# Fitting an antibody to ribosomal protein uL29

An arginine sits on a helix of uL29, a large ribosomal subunit protein from Acidilobus, with other positive charges beside it and hydrophobic side chains a turn away. Its charged tip can form salt bridges and hydrogen bonds, while its long stem offers a surface for packing. Here it faces an antibody Fv. All structures and changes in binding below come from computation, not measurement.

Target: MAKYRLSPDDLRKRSLEELTKLLQEQRSELTSLRQKALSGSIDSPAKIREIRKNIARILTVMNELSRKSQQTKTVAGTANSQQGQG

Starting antibody: VH: QVHLVQSGSELKKPGASVKVSCKASGYNFLGSEIKWVRQAPGQGLEWMGWILPLFAVPAYAQGFTGRFVFSLDTSVDTAFLEISSLKTEDTGIYYCATDKFDVDEGPPDADGYYDVWGRGTLVTVSS VL: QSVLTQPPSASGTPGQSVNISCSGSSSNIGSEDVYWYQQLPGTAPKLLIYRNDERASGVPDRFSGSKSDTSASLAISGLRSEDEADYYCATDDSSTNEDLFGGGTKLTVL

Predicted structure:
Amino acid sequence: MAKYRLSPDDLRKRSLEELTKLLQEQRSELTSLRQKALSGSIDSPAKIREIRKNIARILTVMNELSRKSQQTKTVAGTANSQQGQG
Amino acid sequence: QVHLVQSGSELKKPGASVKVSCKASGYNFLGSEIKWVRQAPGQGLEWMGWILPLFAVPAYAQGFTGRFVFSLDTSVDTAFLEISSLKTEDTGIYYCATDKFDVDEGPPDADGYYDVWGRGTLVTVSS
Amino acid sequence: QSVLTQPPSASGTPGQSVNISCSGSSSNIGSEDVYWYQQLPGTAPKLLIYRNDERASGVPDRFSGSKSDTSASLAISGLRSEDEADYYCATDDSSTNEDLFGGGTKLTVL
Repeated sequence: MAKYRLSPDDLRKRSLEELTKLLQEQRSELTSLRQKALSGSIDSPAKIREIRKNIARILTVMNELSRKSQQTKTVAGTANSQQGQG
Repeated sequence: QVHLVQSGSELKKPGASVKVSCKASGYNFLGSEIKWVRQAPGQGLEWMGWILPLFAVPAYAQGFTGRFVFSLDTSVDTAFLEISSLKTEDTGIYYCATDKFDVDEGPPDADGYYDVWGRGTLVTVSS
Repeated sequence: QSVLTQPPSASGTPGQSVNISCSGSSSNIGSEDVYWYQQLPGTAPKLLIYRNDERASGVPDRFSGSKSDTSASLAISGLRSEDEADYYCATDDSSTNEDLFGGGTKLTVL
């Protein structure tokens, strides 16, 4: 069960491109597991739950990266505009 | 869009049973878990457990492994909570909730993570 | 039993700011996403904040979430009388695979 978990700390070491690919891989795995269950294969509900949590974790880290980019632009914009009045 | 419609309030005597329904619509019922949550009068939220309809295998939180049974009727996209041997301390509001995490809709966005709650079912256990 | 600790109550006056804390451990808040719910009297809980600091649809920007180490915080600025409600943090615990709610904080707006 824990072996399917993608750690947010490890995810934070990846680029946005790598995270996008990983997100697609997790979504594909989820679809595959659901199809196997529909065809009568007994599988682990805990694995499906963990993969859904992995998708949420990836989305969290991708949003963190997006905010970090916006904060960098905001800090630069604030420095440039300190003379211009707001 | 996504709705969880719960059955109406129940007034029961100690020792009876109750079965609360939670009818889902607007999403793939088989793929998302149904969570059950209890709230006693004047108290906080208590996680009771979950069931994933695809496998129909419940998982119960500590303290809910006896008289509480989660079940399903997937032909009508409905989840059930049954409480047997009711006690007065079972009085409270029982919510169903789903984690509407729609992984089948394509590229990632910030809106892909919702949850939806039923309005709650009041169960009153009184002599 | 809840392992997420919230103050049982908080208060403020209209226009003031308030923070509601949620204390946990490295296996829950320290490693998993935090969610915040608002429960108005007589209603079902409503999602305010998901994935630590994202506002749910329709939630005004005077609500904000944050976390540091093993603690999370919900900040409410510009308090209004309609903010009087119970507030719950929620997460899961990676060591037990259990979902968790905080004990709840009753916010009174005086």

That arginine is Arg52. Antibody residues are always marked heavy or light and numbered sequentially along each chain; unmarked residues belong to the target. Each mutant is built on, and compared with, the best design so far, called the reference.

## Around Arg5, Arg57 and Arg52

Light Glu32→Asp shortens a CDR-L1 side chain that forms salt bridges with Arg5 and Arg57. As a result, predicted affinity is gained, and this mutant becomes the reference. Both bridges survive while the antibody shifts, bringing heavy Leu52 and the heavy Phe101 backbone to Arg52, and heavy Phe55 to Arg34, at the cost of some other contacts. The shorter acid may let the whole interface settle better.

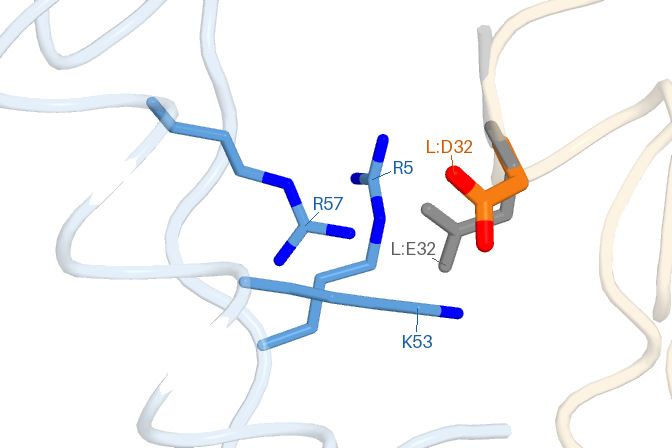
Light Glu32→Asp with Arg5, Lys53 and Arg57, the old antibody overlaid on the new pose: old side chain gray, new one orange, target residues blue. The close-ups each come from a single predicted structure, whose polar contacts are dashed; the text goes by what most predictions agree on, which may be fewer bonds.

Heavy Ser32→Asp puts an acid at a CDR-H1 position that only grazes Arg52. Predicted binding is far worse than that of the reference. No reliable pose emerges to explain why, but a nearby arginine evidently does not guarantee that an acid will fit.

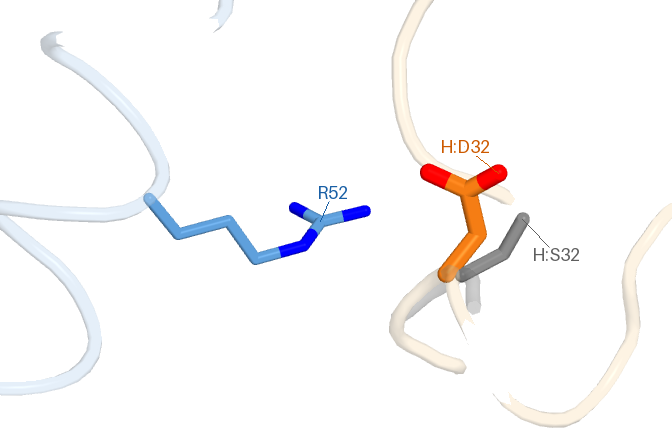
Heavy Ser32→Asp beside Arg52, overlaid on the earlier pose.

Heavy Asp99→Ser removes a CDR-H3 acid that pairs with Arg52. With this replacement, binding is expected to go down. Serine makes no lasting target contact, and heavy Phe101 leaves Ile55 and Leu59, suggesting that the salt bridge also positions the loop.

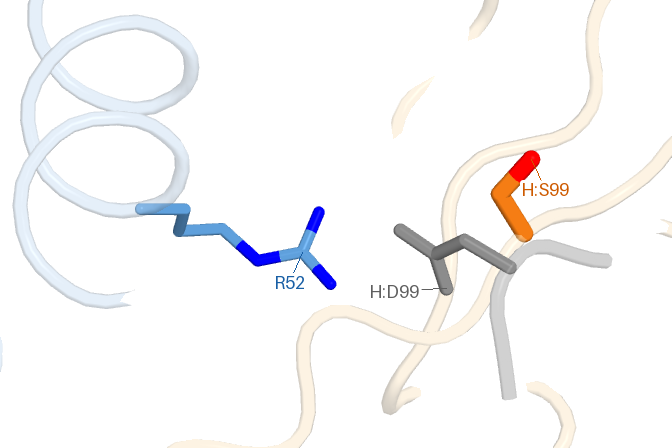
Heavy Asp99→Ser with Arg52.

## The flanking arginines

Heavy Leu54→Trp enlarges a CDR-H2 residue resting against Arg34. Carrying it, the antibody is predicted to attach less firmly. Its placement is uncertain, though the bulky indole may be hard to accommodate here.

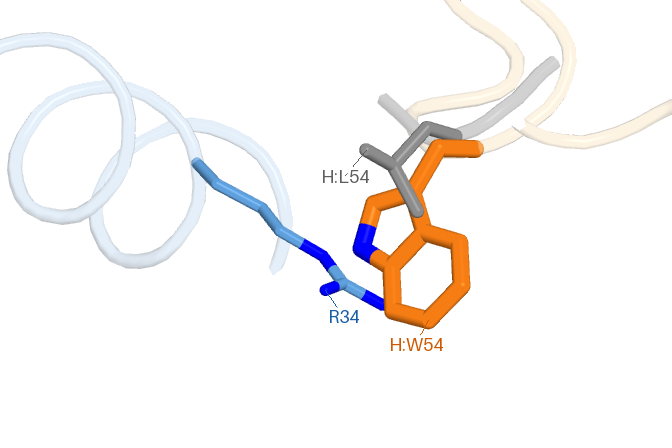
Heavy Leu54→Trp beside Arg34, overlaid on the earlier pose.

Light Asp32→Gln puts a neutral amide in place of the partner of Arg5 and Arg57. The modelled complex binds less tightly than the reference. There is no dependable pose, but since both aspartate and glutamate bridge these arginines, charge probably matters as well as length.

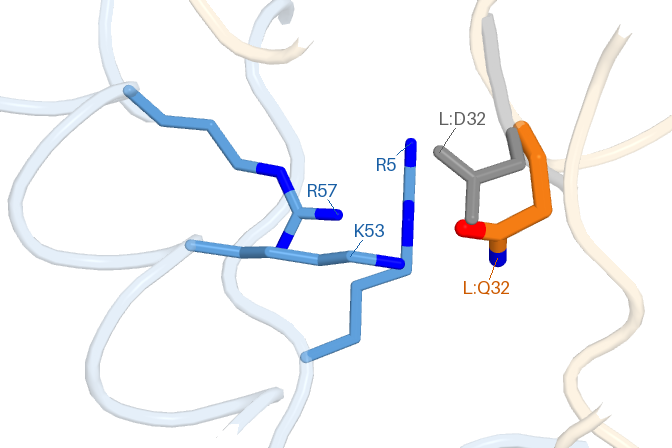
Light Asp32→Gln with Arg5, Lys53 and Arg57, overlaid on the earlier pose.

## CDR-H3 and the helical face

Heavy Phe101→Arg replaces a ring lying on Ile55, Ala56 and Leu59, at a position whose backbone hydrogen-bonds to Arg52. Computed affinity is lost as a result. The new arginine finds no stable partner, the antibody moves, and the bridge from heavy Asp99 to Arg52 breaks. A positive charge seems ill suited to a hydrophobic patch bordered by arginines.

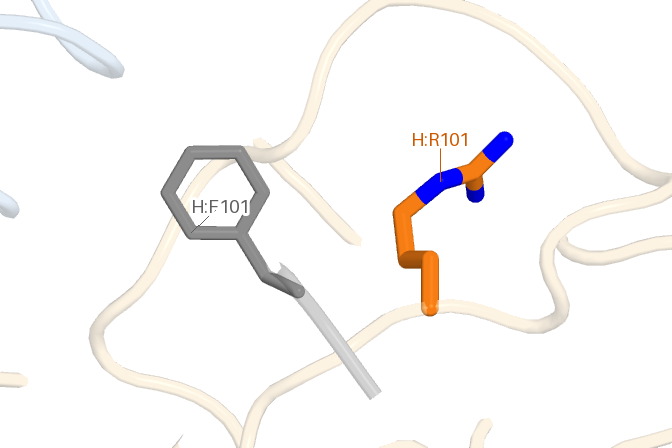
Heavy Phe101→Arg, the old antibody overlaid on the new pose, with no target residue near enough to draw.

Heavy Val103→Thr alters a residue that nestles against Leu30, Arg52 and Ile55 and hydrogen-bonds to Arg27 through its backbone. Predicted binding is worse than the reference's. The pose is unresolved, but threonine has nearly valine's shape, so a hydroxyl in hydrophobic surroundings is the likely cost.

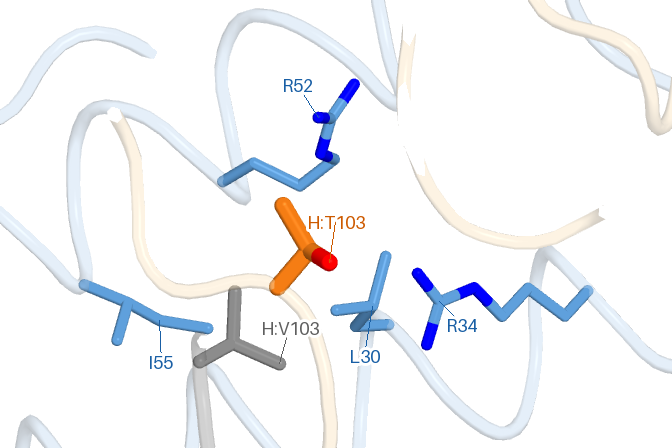
Heavy Val103→Thr with Leu30, Arg34, Arg52 and Ile55.

Heavy Gly106→Asp comes together with light Asp99→Tyr. The glycine just brushes Leu59, while the light-chain aspartate forms a salt bridge with Arg49. If both are applied, binding is expected to fall. No trustworthy pose results. Losing the bridge or glycine's flexibility could be responsible, and this pair cannot separate the two.

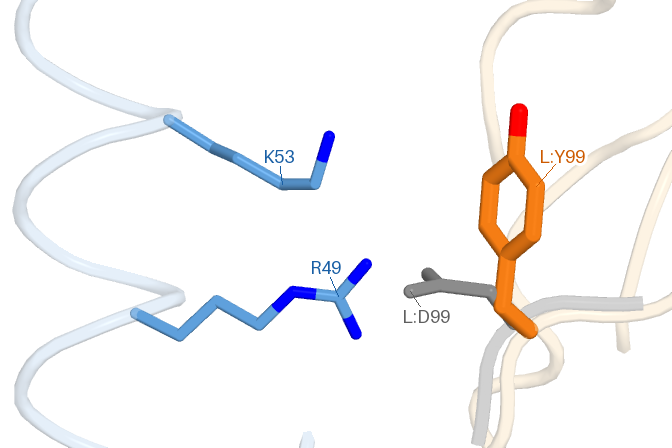
Light Asp99→Tyr with Arg49 and Lys53.

## CDR-H1 and CDR-H2

Heavy Val57→Arg lengthens and charges a side chain that leans on Pro45. This antibody is predicted to hold the target less firmly. The proline contact remains, but a backbone hydrogen bond from heavy Glu105 to Arg27 disappears. Extra positive charge may be unwelcome against so basic a surface.

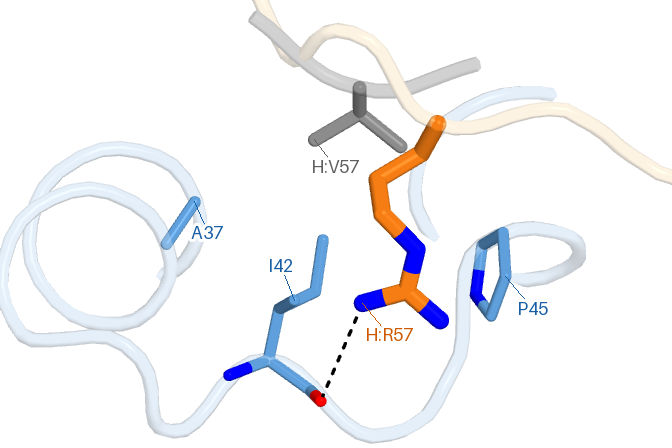
Heavy Val57→Arg with Ala37, Ile42 and Pro45.

Heavy Ser32→Asn places a neutral amide where serine skims Arg52. The computed complex is less tight than the reference. It has no reliable pose. Since aspartate and asparagine both do worse than serine, this position may have room only for something small.

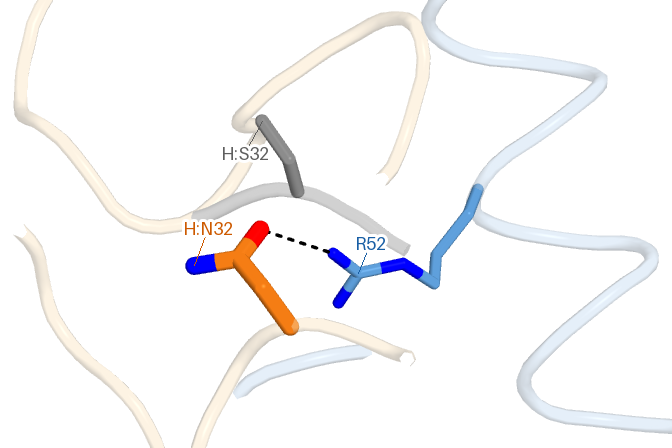
Heavy Ser32→Asn with Arg52.

Heavy Leu54→Glu swaps the leucine against Arg34 for an acid. The result is a large gain in predicted affinity, and this mutant becomes the reference. Glutamate keeps the packing and adds a salt bridge to Arg34, which neither leucine nor tryptophan can offer and which probably explains the gain. Elsewhere, heavy Leu52 meets Ile48 and Arg49, light Ser31 gains a backbone hydrogen bond to Ser7, and heavy Glu105 loses its bond to Arg27.

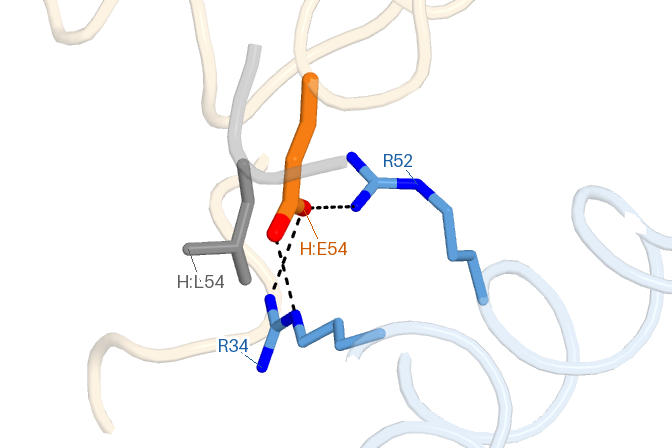
Heavy Leu54→Glu with Arg34 and Arg52.

## The light chain and the target's N-terminus

Heavy Glu33→Leu is paired with light Asn97→Tyr. The glutamate forms a salt bridge with Arg49, and the asparagine, in CDR-L3, rests on Glu50. Predicted binding is on par with the reference, so neither is kept. The leucine only grazes Arg52, while the tyrosine spreads over Ala2, Ala46 and Glu50; light Asp92 also loses a bridge to Arg57. New packing may be offsetting lost charge pairs.

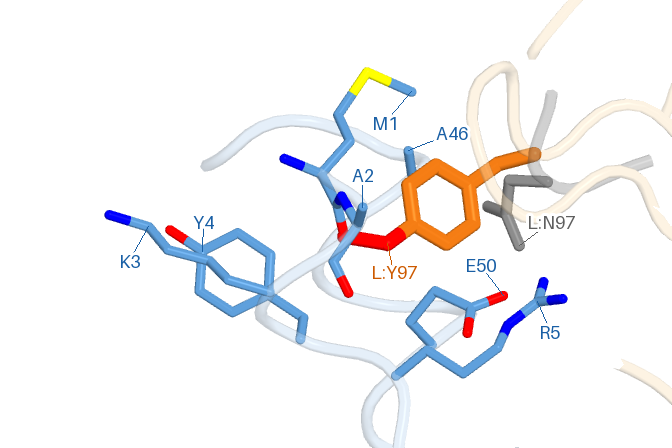
Light Asn97→Tyr with Met1, Ala2, Lys3, Tyr4, Arg5, Ala46 and Glu50.

Heavy Pro107→Ile accompanies light Asp33→Ile. The proline lightly touches Leu59 and Asn63; the aspartate sits on Pro8, near the like-charged Asp9, and pairs with Arg12. With both applied, binding is expected to drop. Heavy Ile107 packs against Leu59 and Asn63, and light Ile33 keeps the Pro8 contact, but the Arg12 bridge is gone. That loss plausibly outweighs the packing, though neither replacement is tested alone.

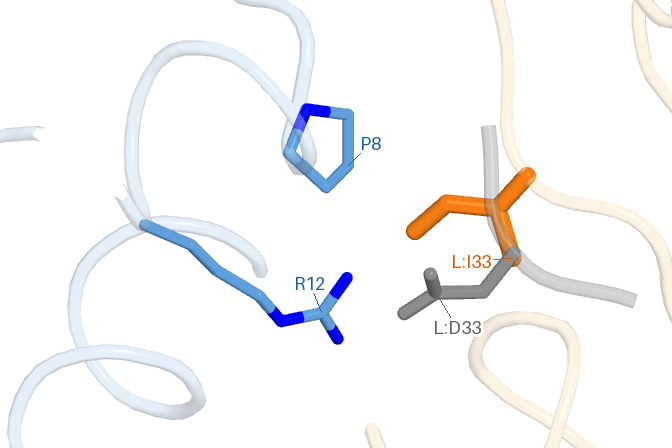
Light Asp33→Ile with Pro8 and Arg12.

Light Ser95→Asn changes a CDR-L3 residue with no consistent target contact. The antibody is predicted to attach about as firmly, and the reference stays. Asparagine just reaches Met1 and Ala2, probably too faintly to matter, while light Asn97 slips off Glu50.

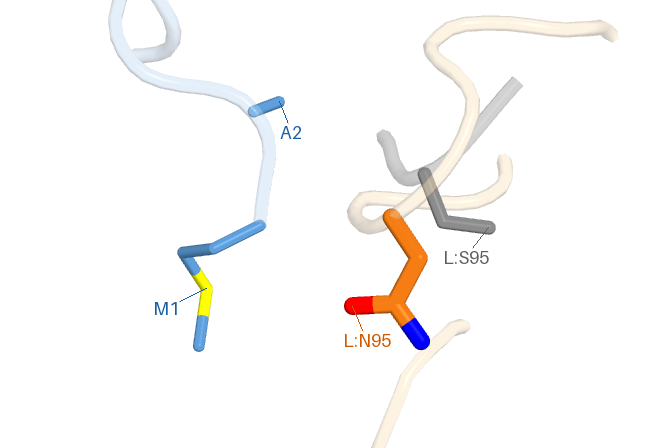
Light Ser95→Asn with Met1 and Ala2.

## Around Arg49 and Glu50

Light Asn97→Ile puts a branched hydrocarbon where the amide lies against Glu50. The modelled complex binds far less tightly than the reference. Isoleucine makes no sustained target contact, although light Ser31 and light Asp32 gain contacts with Arg5. Its shape or lack of a polar group may suit this spot poorly, but the contacts do not explain so large a drop.

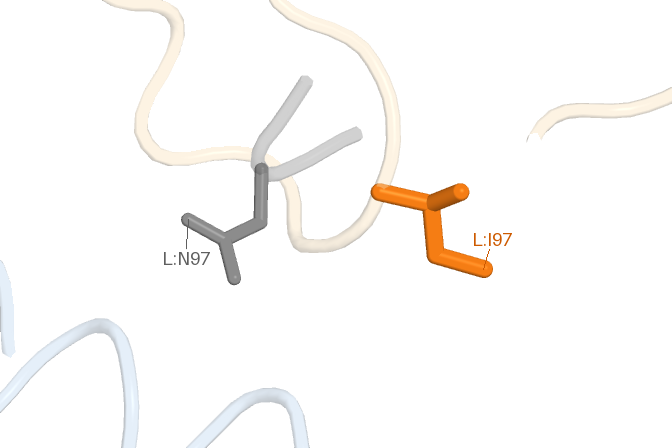
Light Asn97→Ile, the old antibody overlaid on the new pose, with no target residue near enough to draw.

Heavy Gly31→Leu is combined with light Asp99→Asn. The glycine's backbone hydrogen-bonds to Arg52, and the aspartate pairs with Arg49. Predicted affinity is neither clearly gained nor lost, and the reference is unchanged. Leucine keeps the backbone bond, and asparagine hydrogen-bonds to Arg49, so retaining both links may be enough.

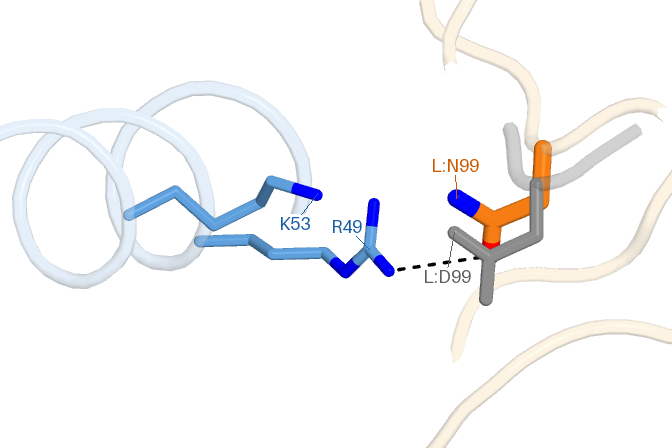
Light Asp99→Asn with Arg49 and Lys53.

Heavy Pro58→Val comes with light Asn97→Tyr. The proline sits at the fringe of Pro45, and the asparagine contacts Glu50. Predicted binding is better than that of the reference, and both replacements are kept. Valine still only brushes Pro45, whereas tyrosine packs against Tyr4, Ala46 and Glu50 and hydrogen-bonds to the backbone of Lys3. Unlike the earlier mutant with this tyrosine, this one retains heavy Glu33 and its bridge to Arg49. The ring's contacts may contribute, but neither replacement is isolated, so the gain belongs to the pair.

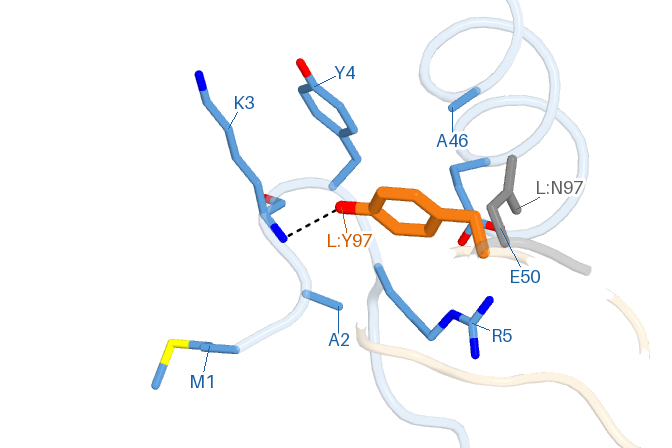
Light Asn97→Tyr with Met1, Ala2, Lys3, Tyr4, Arg5, Ala46 and Glu50.

## The whole interface

The best design carries light Glu32→Asp, heavy Leu54→Glu, heavy Pro58→Val and light Asn97→Tyr. Its predicted binding is far better than the starting antibody's, with moderate confidence in the modelled interface.

Final antibody: VH: QVHLVQSGSELKKPGASVKVSCKASGYNFLGSEIKWVRQAPGQGLEWMGWILPEFAVVAYAQGFTGRFVFSLDTSVDTAFLEISSLKTEDTGIYYCATDKFDVDEGPPDADGYYDVWGRGTLVTVSS VL: QSVLTQPPSASGTPGQSVNISCSGSSSNIGSDDVYWYQQLPGTAPKLLIYRNDERASGVPDRFSGSKSDTSASLAISGLRSEDEADYYCATDDSSTYEDLFGGGTKLTVL

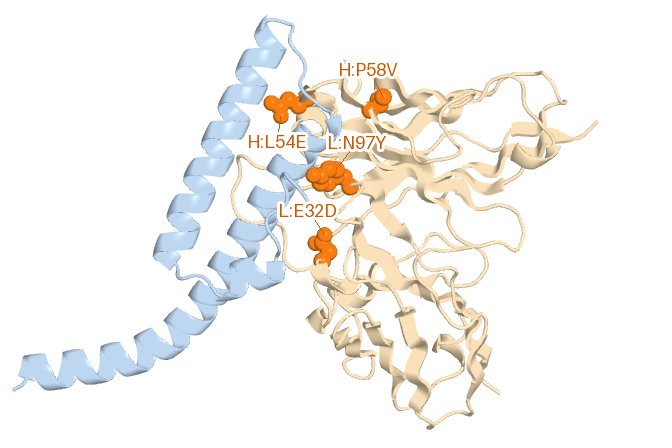
The final complex, with the target pale blue, the antibody pale orange and side chains that differ from the start as orange spheres.

Against this basic surface, the predictions favor well-placed acids: glutamate at heavy 54 for Arg34, aspartate at light 32 for Arg5 and Arg57, and aspartate at heavy 99 for Arg52. Paired replacements suggest, less firmly, keeping heavy Glu33 on Arg49, light Asp33 on Arg12, and aspartate or asparagine at light 99.

Between the charges, they favor hydrophobic side chains: heavy Phe101 and heavy Val103 on the patch formed by Leu30, Ile55, Ala56 and Leu59, and heavy Val57 on Pro45. Tyrosine at light 97, which reaches the target's N-terminus, is favored together with valine at heavy 58.

They disfavor arginine at heavy 57 or 101, threonine at heavy 103, tryptophan at heavy 54 and isoleucine at light 97. Heavy 32 is best left as serine, since even an acid beside Arg52 is predicted to weaken binding sharply there.